# Mutational analysis of a minibinder against a DUF2383 domain-containing protein

The target is a DUF2383 domain-containing protein from Pseudomonadota.

Target sequence: MSHIQLINSLLQNELSAVAAYQQALNKFRKQTALGEMDFLMSSFEDHKAAVFSLQGKIKRLGGTAVQDSGAWGTWAKITMAGANLLGKQTALKALREGELTGFEEYEKALQDHELPAEARSLIETKLLPAQQRHMRTLDSLLDAVMA

Starting binder sequence: MISKEQALEIIKEMVSNIPKAQAHLLLSYAKKYDSELADKLFKEFGIDPDEDFEYYKGFIMAIGNVVLKELIKELK

Predicted complex (target, then binder):
Amino acid sequence: MSHIQLINSLLQNELSAVAAYQQALNKFRKQTALGEMDFLMSSFEDHKAAVFSLQGKIKRLGGTAVQDSGAWGTWAKITMAGANLLGKQTALKALREGELTGFEEYEKALQDHELPAEARSLIETKLLPAQQRHMRTLDSLLDAVMA
Amino acid sequence: MISKEQALEIIKEMVSNIPKAQAHLLLSYAKKYDSELADKLFKEFGIDPDEDFEYYKGFIMAIGNVVLKELIKELK
Repeated sequence: MSHIQLINSLLQNELSAVAAYQQALNKFRKQTALGEMDFLMSSFEDHKAAVFSLQGKIKRLGGTAVQDSGAWGTWAKITMAGANLLGKQTALKALREGELTGFEEYEKALQDHELPAEARSLIETKLLPAQQRHMRTLDSLLDAVMA
Repeated sequence: MISKEQALEIIKEMVSNIPKAQAHLLLSYAKKYDSELADKLFKEFGIDPDEDFEYYKGFIMAIGNVVLKELIKELK
């Protein structure tokens, strides 16, 4: 996979995350406990920032950045609607698995020696730590729901 | 709690709204949870369960796996 294709795949993951968190926010904004709402808003904003940062890096490298999630956005809406109907615990579990997979994709990208230095730095200093924060917070929220 | 009919409809919407390779991956997850249902869905959507695909995995397919597992529990 070319370095532009690799970074675009990471971007597509982030666009899908934006769509998933948007669905969770839309469904639960009146029903969400204080900590859950703060988390959903903060994570939504973090993923939007990741989208803008990855789009910028692709453009600096001379590539064409994907601009929206396309079919993945529609699928994220369907899937998260299902999670939301099953309940808040299922929605949080789904987001947790998404964050874990996103973290693993970033770790895999960092092992690719063809990854440009700009993209490596962005992932190491901002994007990977954000994924770790999201996973830790989701674990805490799930522990509280399950206690 | 959702009905069994709602759960099945959502599963079918998930399968029908992604590219064939990802639908194959999703139904392969389903086979782990309920192989009879998965085989019916492979047939219904015309997807060869033995076809070899290059899968895109990522944030959204991980979400799909979790949601699919819970929806299948509602059918039982």

All structures and outcomes are computed rather than measured, with each effect judged by comparing predicted interfaces.

## 1. E70→L

The mutation E70→L, in binder helix 4, ranks worse than the starting design and is discarded. Leucine rests against target T90 as glutamate does, but lacks its charge, which may matter near target K93. Binder A62 and V66 also lose contact with target E97 and K93, respectively.

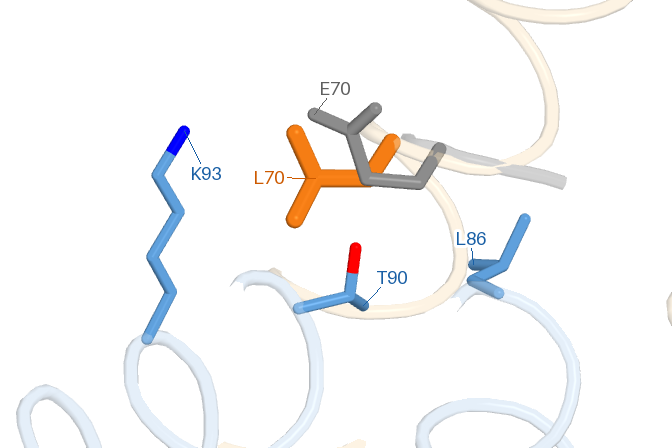
E70→L beside target L86, T90 and K93, with the old side chain in gray, the new one in orange and target residues in blue. Dashes in these pictures mark polar contacts in a single prediction; the text goes by what most predictions agree on, which may be fewer bonds.

## 2. L26→V

With L26→V, in helix 2, predicted binding is weaker, so leucine stays. Both residues touch target W75, but the shorter valine probably covers its indole ring less well.

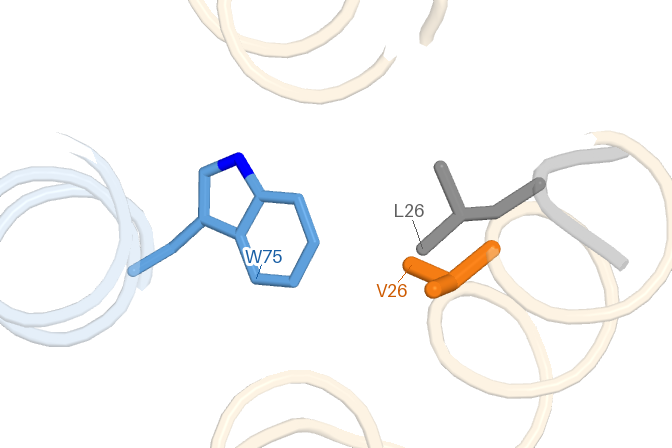
L26→V next to target W75.

## 3. I60→L

The helix 4 mutation I60→L is predicted to be advantageous, and this variant becomes the current lead. Leucine keeps the contacts with target W72, W75 and A76 and also reaches S16 and A20. Moving the branch point outward apparently suits this largely hydrophobic site. Binder F59 and Y56 gain contacts with target A20 and Q12, respectively, while binder Q22 and M61 release target W72.

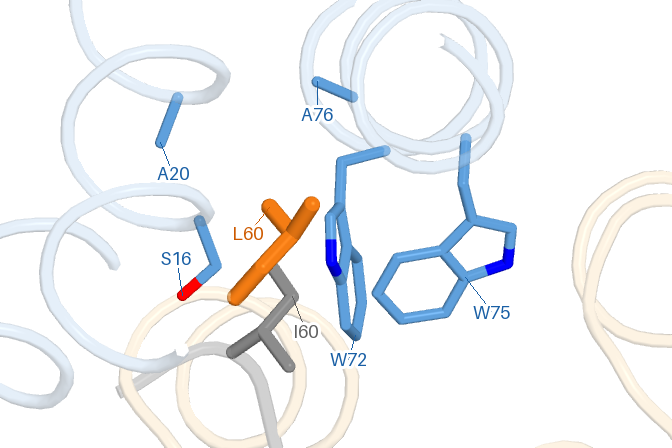
I60→L among target S16, A20, W72, W75 and A76.

## 4. A62→R

A62→R, also in helix 4, is predicted to be harmful and is dropped. Arginine retains alanine's contacts with target E97 and T101, adding salt bridges to E97 and E104 and a hydrogen bond to T101. These gains do not explain the result, although ordering and desolvating a long charged side chain may cost more than they return.

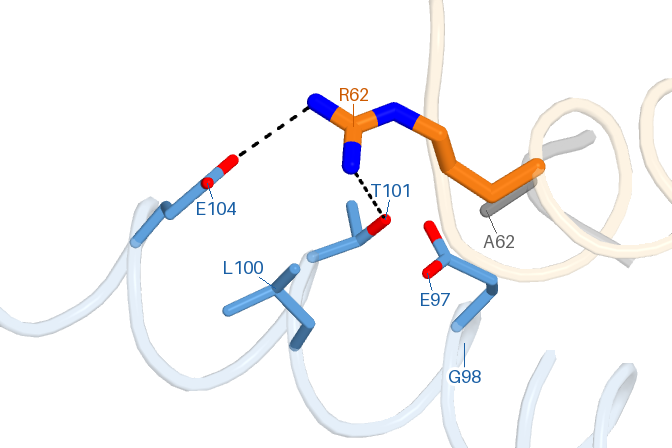
A62→R with target E97, T101 and E104.

## 5. I10→R, N17→G, E70→L and E74→Q

This variant combines I10→R in helix 1, N17→G in the following loop, and E70→L and E74→Q in helix 4. It ranks worse than the current lead and is set aside. Binder residue 10 shifts from target G82 to L85, while residues 17 and 74 nearly lose target I78 and L86, respectively. Binder L70 still meets target T90, as in the unfavorable first variant, but its share of this loss is unknown.

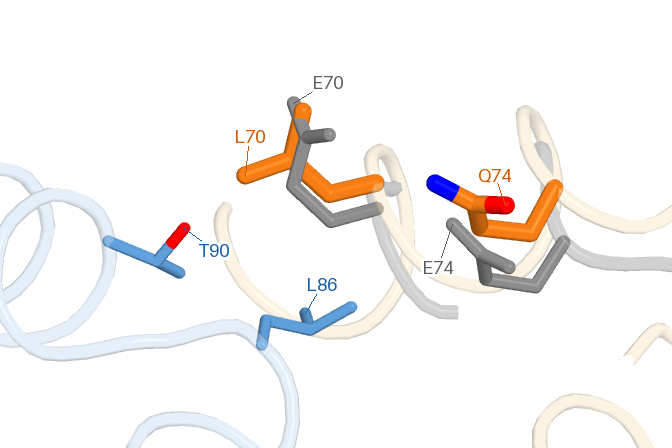
E70→L and E74→Q near target L86 and T90.

## 6. M61→Y

Introducing M61→Y into helix 4 weakens predicted binding, and methionine is retained. Methionine lies against target W75, whereas tyrosine only grazes it, perhaps because a rigid ring adapts less readily. A restored contact between binder Q22 and target W72 does not compensate.

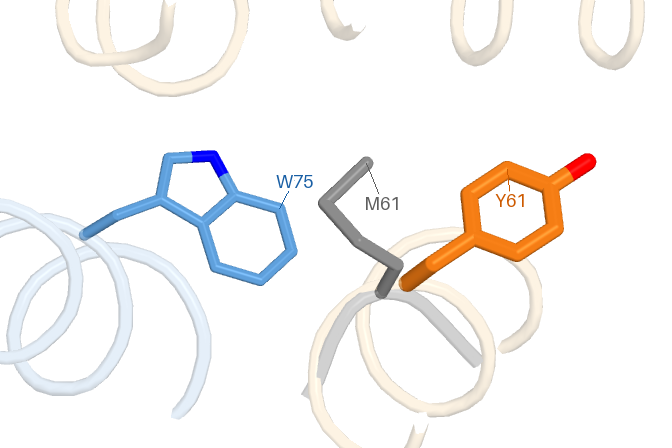
M61→Y beside target W75.

## 7. I10→L, E13→S, L26→Y and I63→R

Together, I10→L and E13→S in helix 1, L26→Y in helix 2 and I63→R in helix 4 rank far worse, and none is kept. The original residues touch target G82, I78, W75 and the A94–L95 pair, respectively, but the variant cannot be placed reliably on the target. Forcing a charge into the nonpolar site around binder residue 63 is one plausible cause, not tested separately.

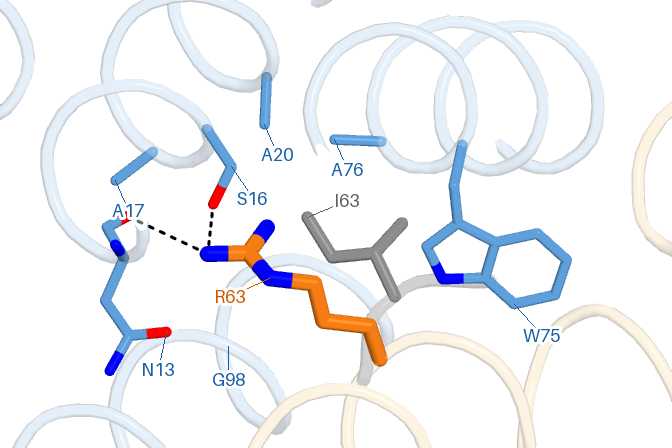
I63→R with target residues including N13, S16, W75 and G98.

## 8. E13→F

The helix 1 variant E13→F is predicted to bind worse, leaving the current lead unchanged. Phenylalanine and glutamate both contact target I78, so the contacts offer no explanation. The position may be partly exposed and prefer a charged tip.

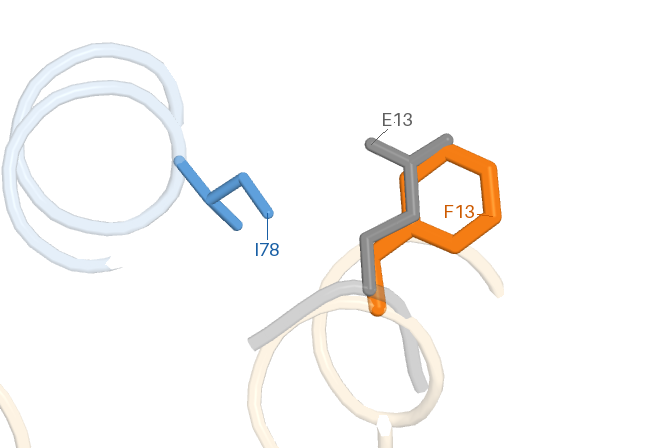
E13→F against target I78.

## 9. E13→D, N17→D, F59→L and E74→D

E13→D in helix 1 and N17→D in the adjoining loop accompany F59→L and E74→D in helix 4. The combination is predicted to be severely damaging and is rejected. Its binding geometry is too uncertain to assign contacts. In the current lead, binder F59 nestles among target S16, A17, A20, Y21, G98 and E99, a space leucine may underfill. The aspartates could also disturb contacts with target I78 and L86.

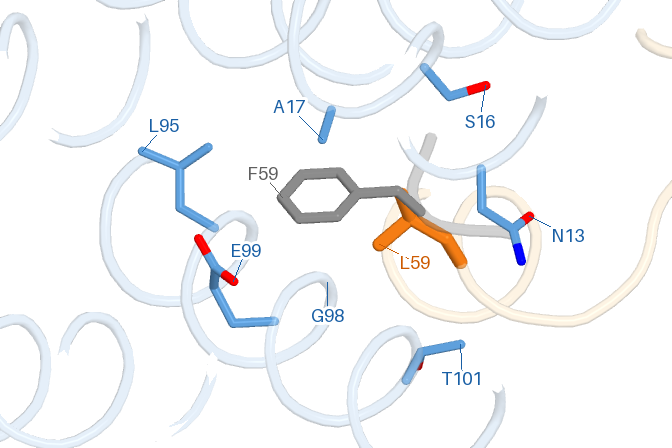
F59→L with target residues including S16, A17, G98 and E99.

## 10. E70→D

Predicted binding is stronger with E70→D in helix 4, which joins I60→L in the current lead. Aspartate preserves the contact with target T90, adds a hydrogen bond to it and forms a salt bridge with target K93. The shorter side chain seems to position the same charge more usefully.

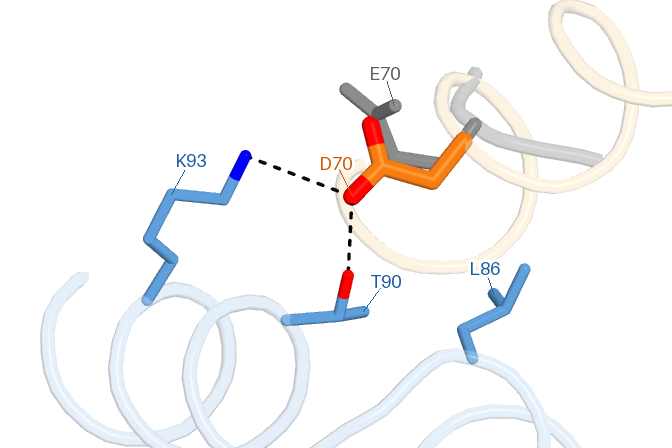
E70→D alongside target L86, T90 and K93.

## 11. M61→F

M61→F, in helix 4, ranks worse and is not adopted. Like tyrosine, phenylalanine gives up most of methionine's contact with target W75, and here binder L26 loses that tryptophan too. The tyrosine result therefore probably reflects the ring more than the hydroxyl.

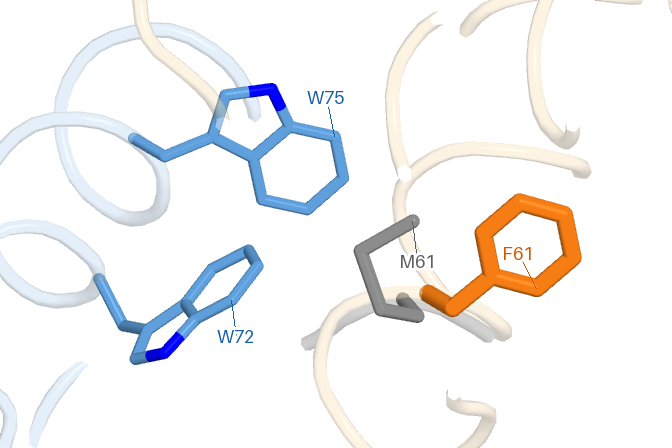
M61→F near target W72 and W75.

## 12. K57→R

K57→R, in the loop before helix 4, is predicted to be tolerated, ranking about level with the current lead, which stands. Lysine has no persistent target partner and arginine merely brushes target T101, consistent with a peripheral position.

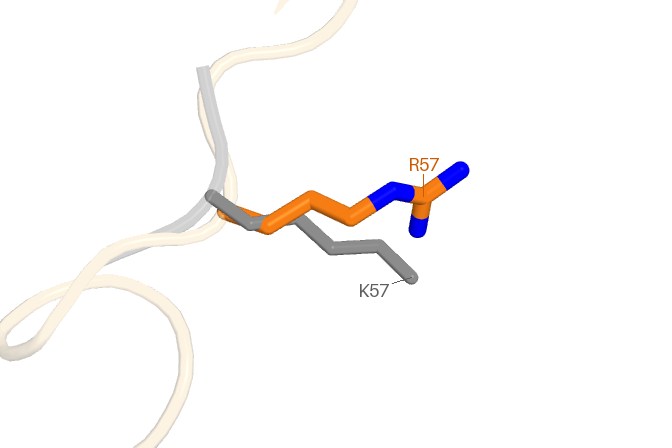
K57→R, with no target residue near enough to draw.

## 13. E13→I

Placing E13→I in helix 1 is predicted to be damaging, so glutamate remains. Isoleucine still touches target I78, but binder M14 loses its packing against target W75, and binder L60 loses target A20. Binder Q22 and M61 regain target W72 without offsetting this. As with phenylalanine, a purely hydrophobic side chain appears unsuitable here.

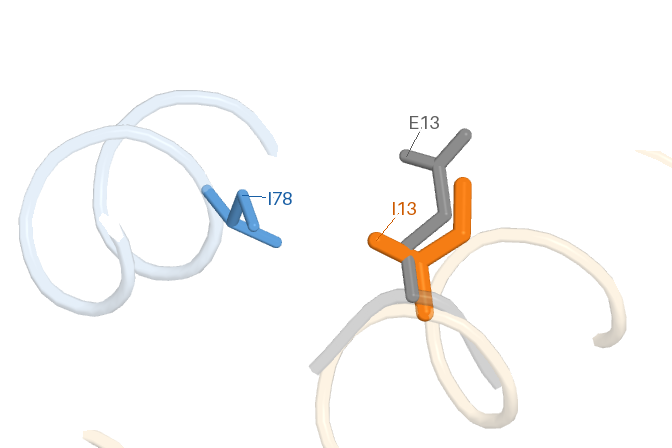
E13→I next to target I78.

## 14. Y56→F, L60→F, G64→Y and D70→E

The loop mutation Y56→F is combined with L60→F, G64→Y and D70→E in helix 4. Predicted binding is far weaker, and the variant is discarded. Binder residue 56 loses its hydrogen bond to the target Q12 backbone and moves to target S9. Binder F60 retains only target S16 and W75, and binder E70 lacks aspartate's polar bonds. Binder Y64 presses against target W75 and T79, which glycine scarcely reaches, while binder M14 and L26 lose W75. The added bulk may wedge the interface apart, but no single cause is isolated.

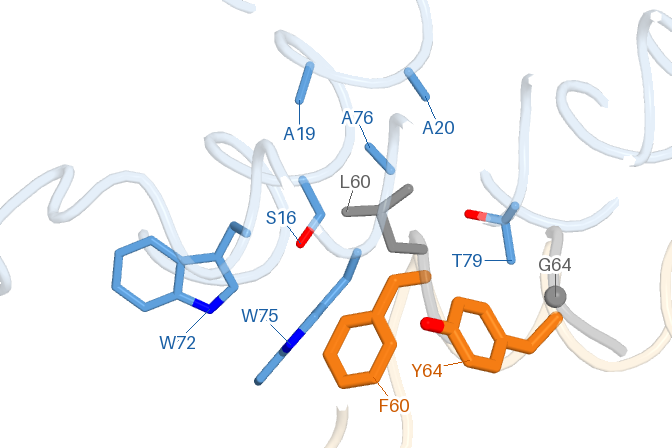
L60→F and G64→Y with target residues including S16, W72, W75 and T79.

## 15. E13→Y, N17→E, A62→M and V67→L

A variant carrying E13→Y in helix 1, N17→E in the next loop, and A62→M and V67→L in helix 4 is predicted to bind much worse and is dropped. Binder residues 13 and 17 stay on target I78, residue 62 adds target T101, and residue 67 exchanges target A83 for L86. Such modest shifts do not account for the large loss, although every replacement is bigger and crowding is possible.

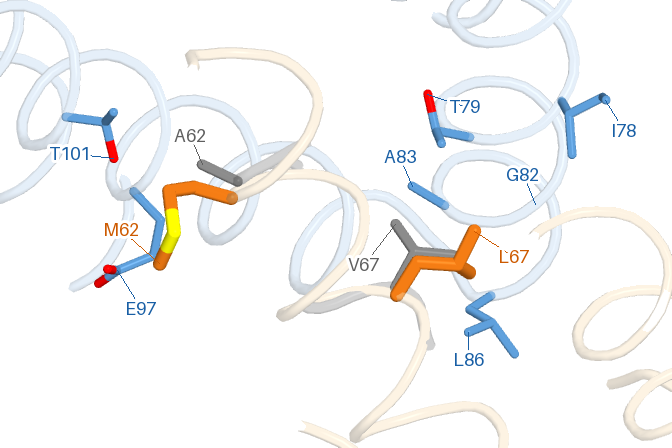
V67→L and A62→M with target residues including T79, G82, L86, E97 and T101.

## 16. E13→K, K57→R, A62→S and I63→V

E13→K in helix 1 and the loop mutation K57→R accompany A62→S and I63→V in helix 4. The set is predicted to be helpful, and all four enter the current lead. Binder S62 keeps target E97 and adds a hydrogen bond to T101, while binder K13 and V63 preserve contacts with target I78 and A94, respectively. Binder R57 has no lasting partner and is neutral alone. The new hydrogen bond may contribute, but its effect cannot be separated from the other changes.

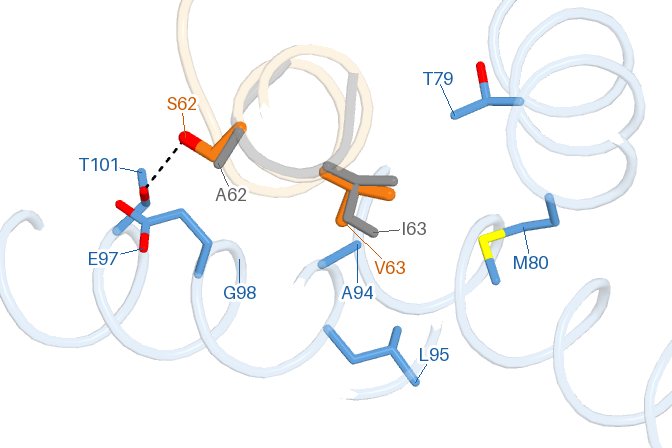
I63→V and A62→S with target residues including A94, E97 and T101.

## 17. S28→T

S28→T, in helix 2, is predicted to be harmless but brings no gain, and it is not carried forward. Neither side chain engages the target consistently, which probably explains the similar ranking.

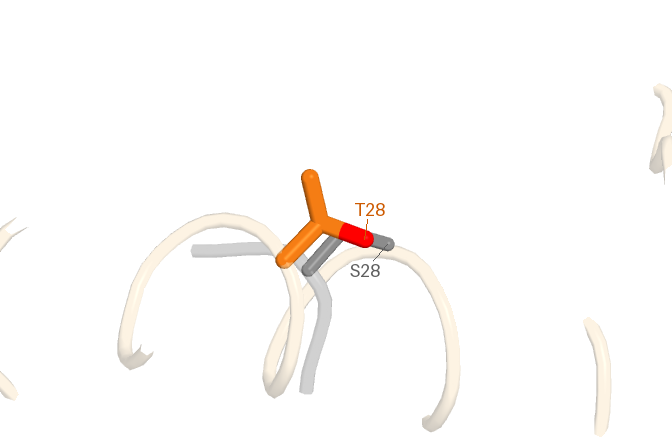
S28→T, with no target residue within drawing range.

## The resulting design and the target's preferences

The best design carries E13→K, K57→R, I60→L, A62→S, I63→V and E70→D. It ranks far better than the starting design, and its interface is predicted with confidence.

Final binder sequence: MISKEQALEIIKKMVSNIPKAQAHLLLSYAKKYDSELADKLFKEFGIDPDEDFEYYRGFLMSVGNVVLKDLIKELK

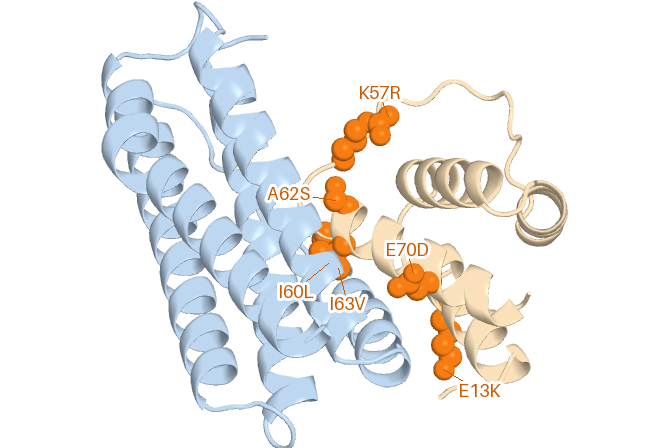
The final complex, with the target in pale blue, the binder in pale orange and side chains that differ from the start as orange spheres.

The predictions favor a closely fitted hydrophobic face on binder helix 4. Binder F59 spans the target surface from A17, A20 and Y21 to L95, G98 and E99, and leucine is preferred to isoleucine at position 60. Target W75 is surrounded by binder M14, I18, L26, L60 and M61, with leucine favored over valine at 26 and methionine over phenylalanine or tyrosine at 61. Compact valines at 63, 66 and 67 continue this face.

Around that core, the favored polar groups are short: aspartate at binder position 70 bonds to target T90, and serine at 62 to target T101. The evidence is firmer for aspartate, which is tested alone, although its salt bridge to target K93 is absent from the final model. Binder Y56 supplies further hydrogen bonds, and position 13 appears to suit a long, charged side chain.

The predictions argue against hydrophobic replacements at binder positions 13 and 70, and against arginine at 62 despite its salt bridges. Less certainly, since they occur only in combinations, they also disfavor a smaller residue at 59, a charge at 63 and aromatic bulk at 60 and 64.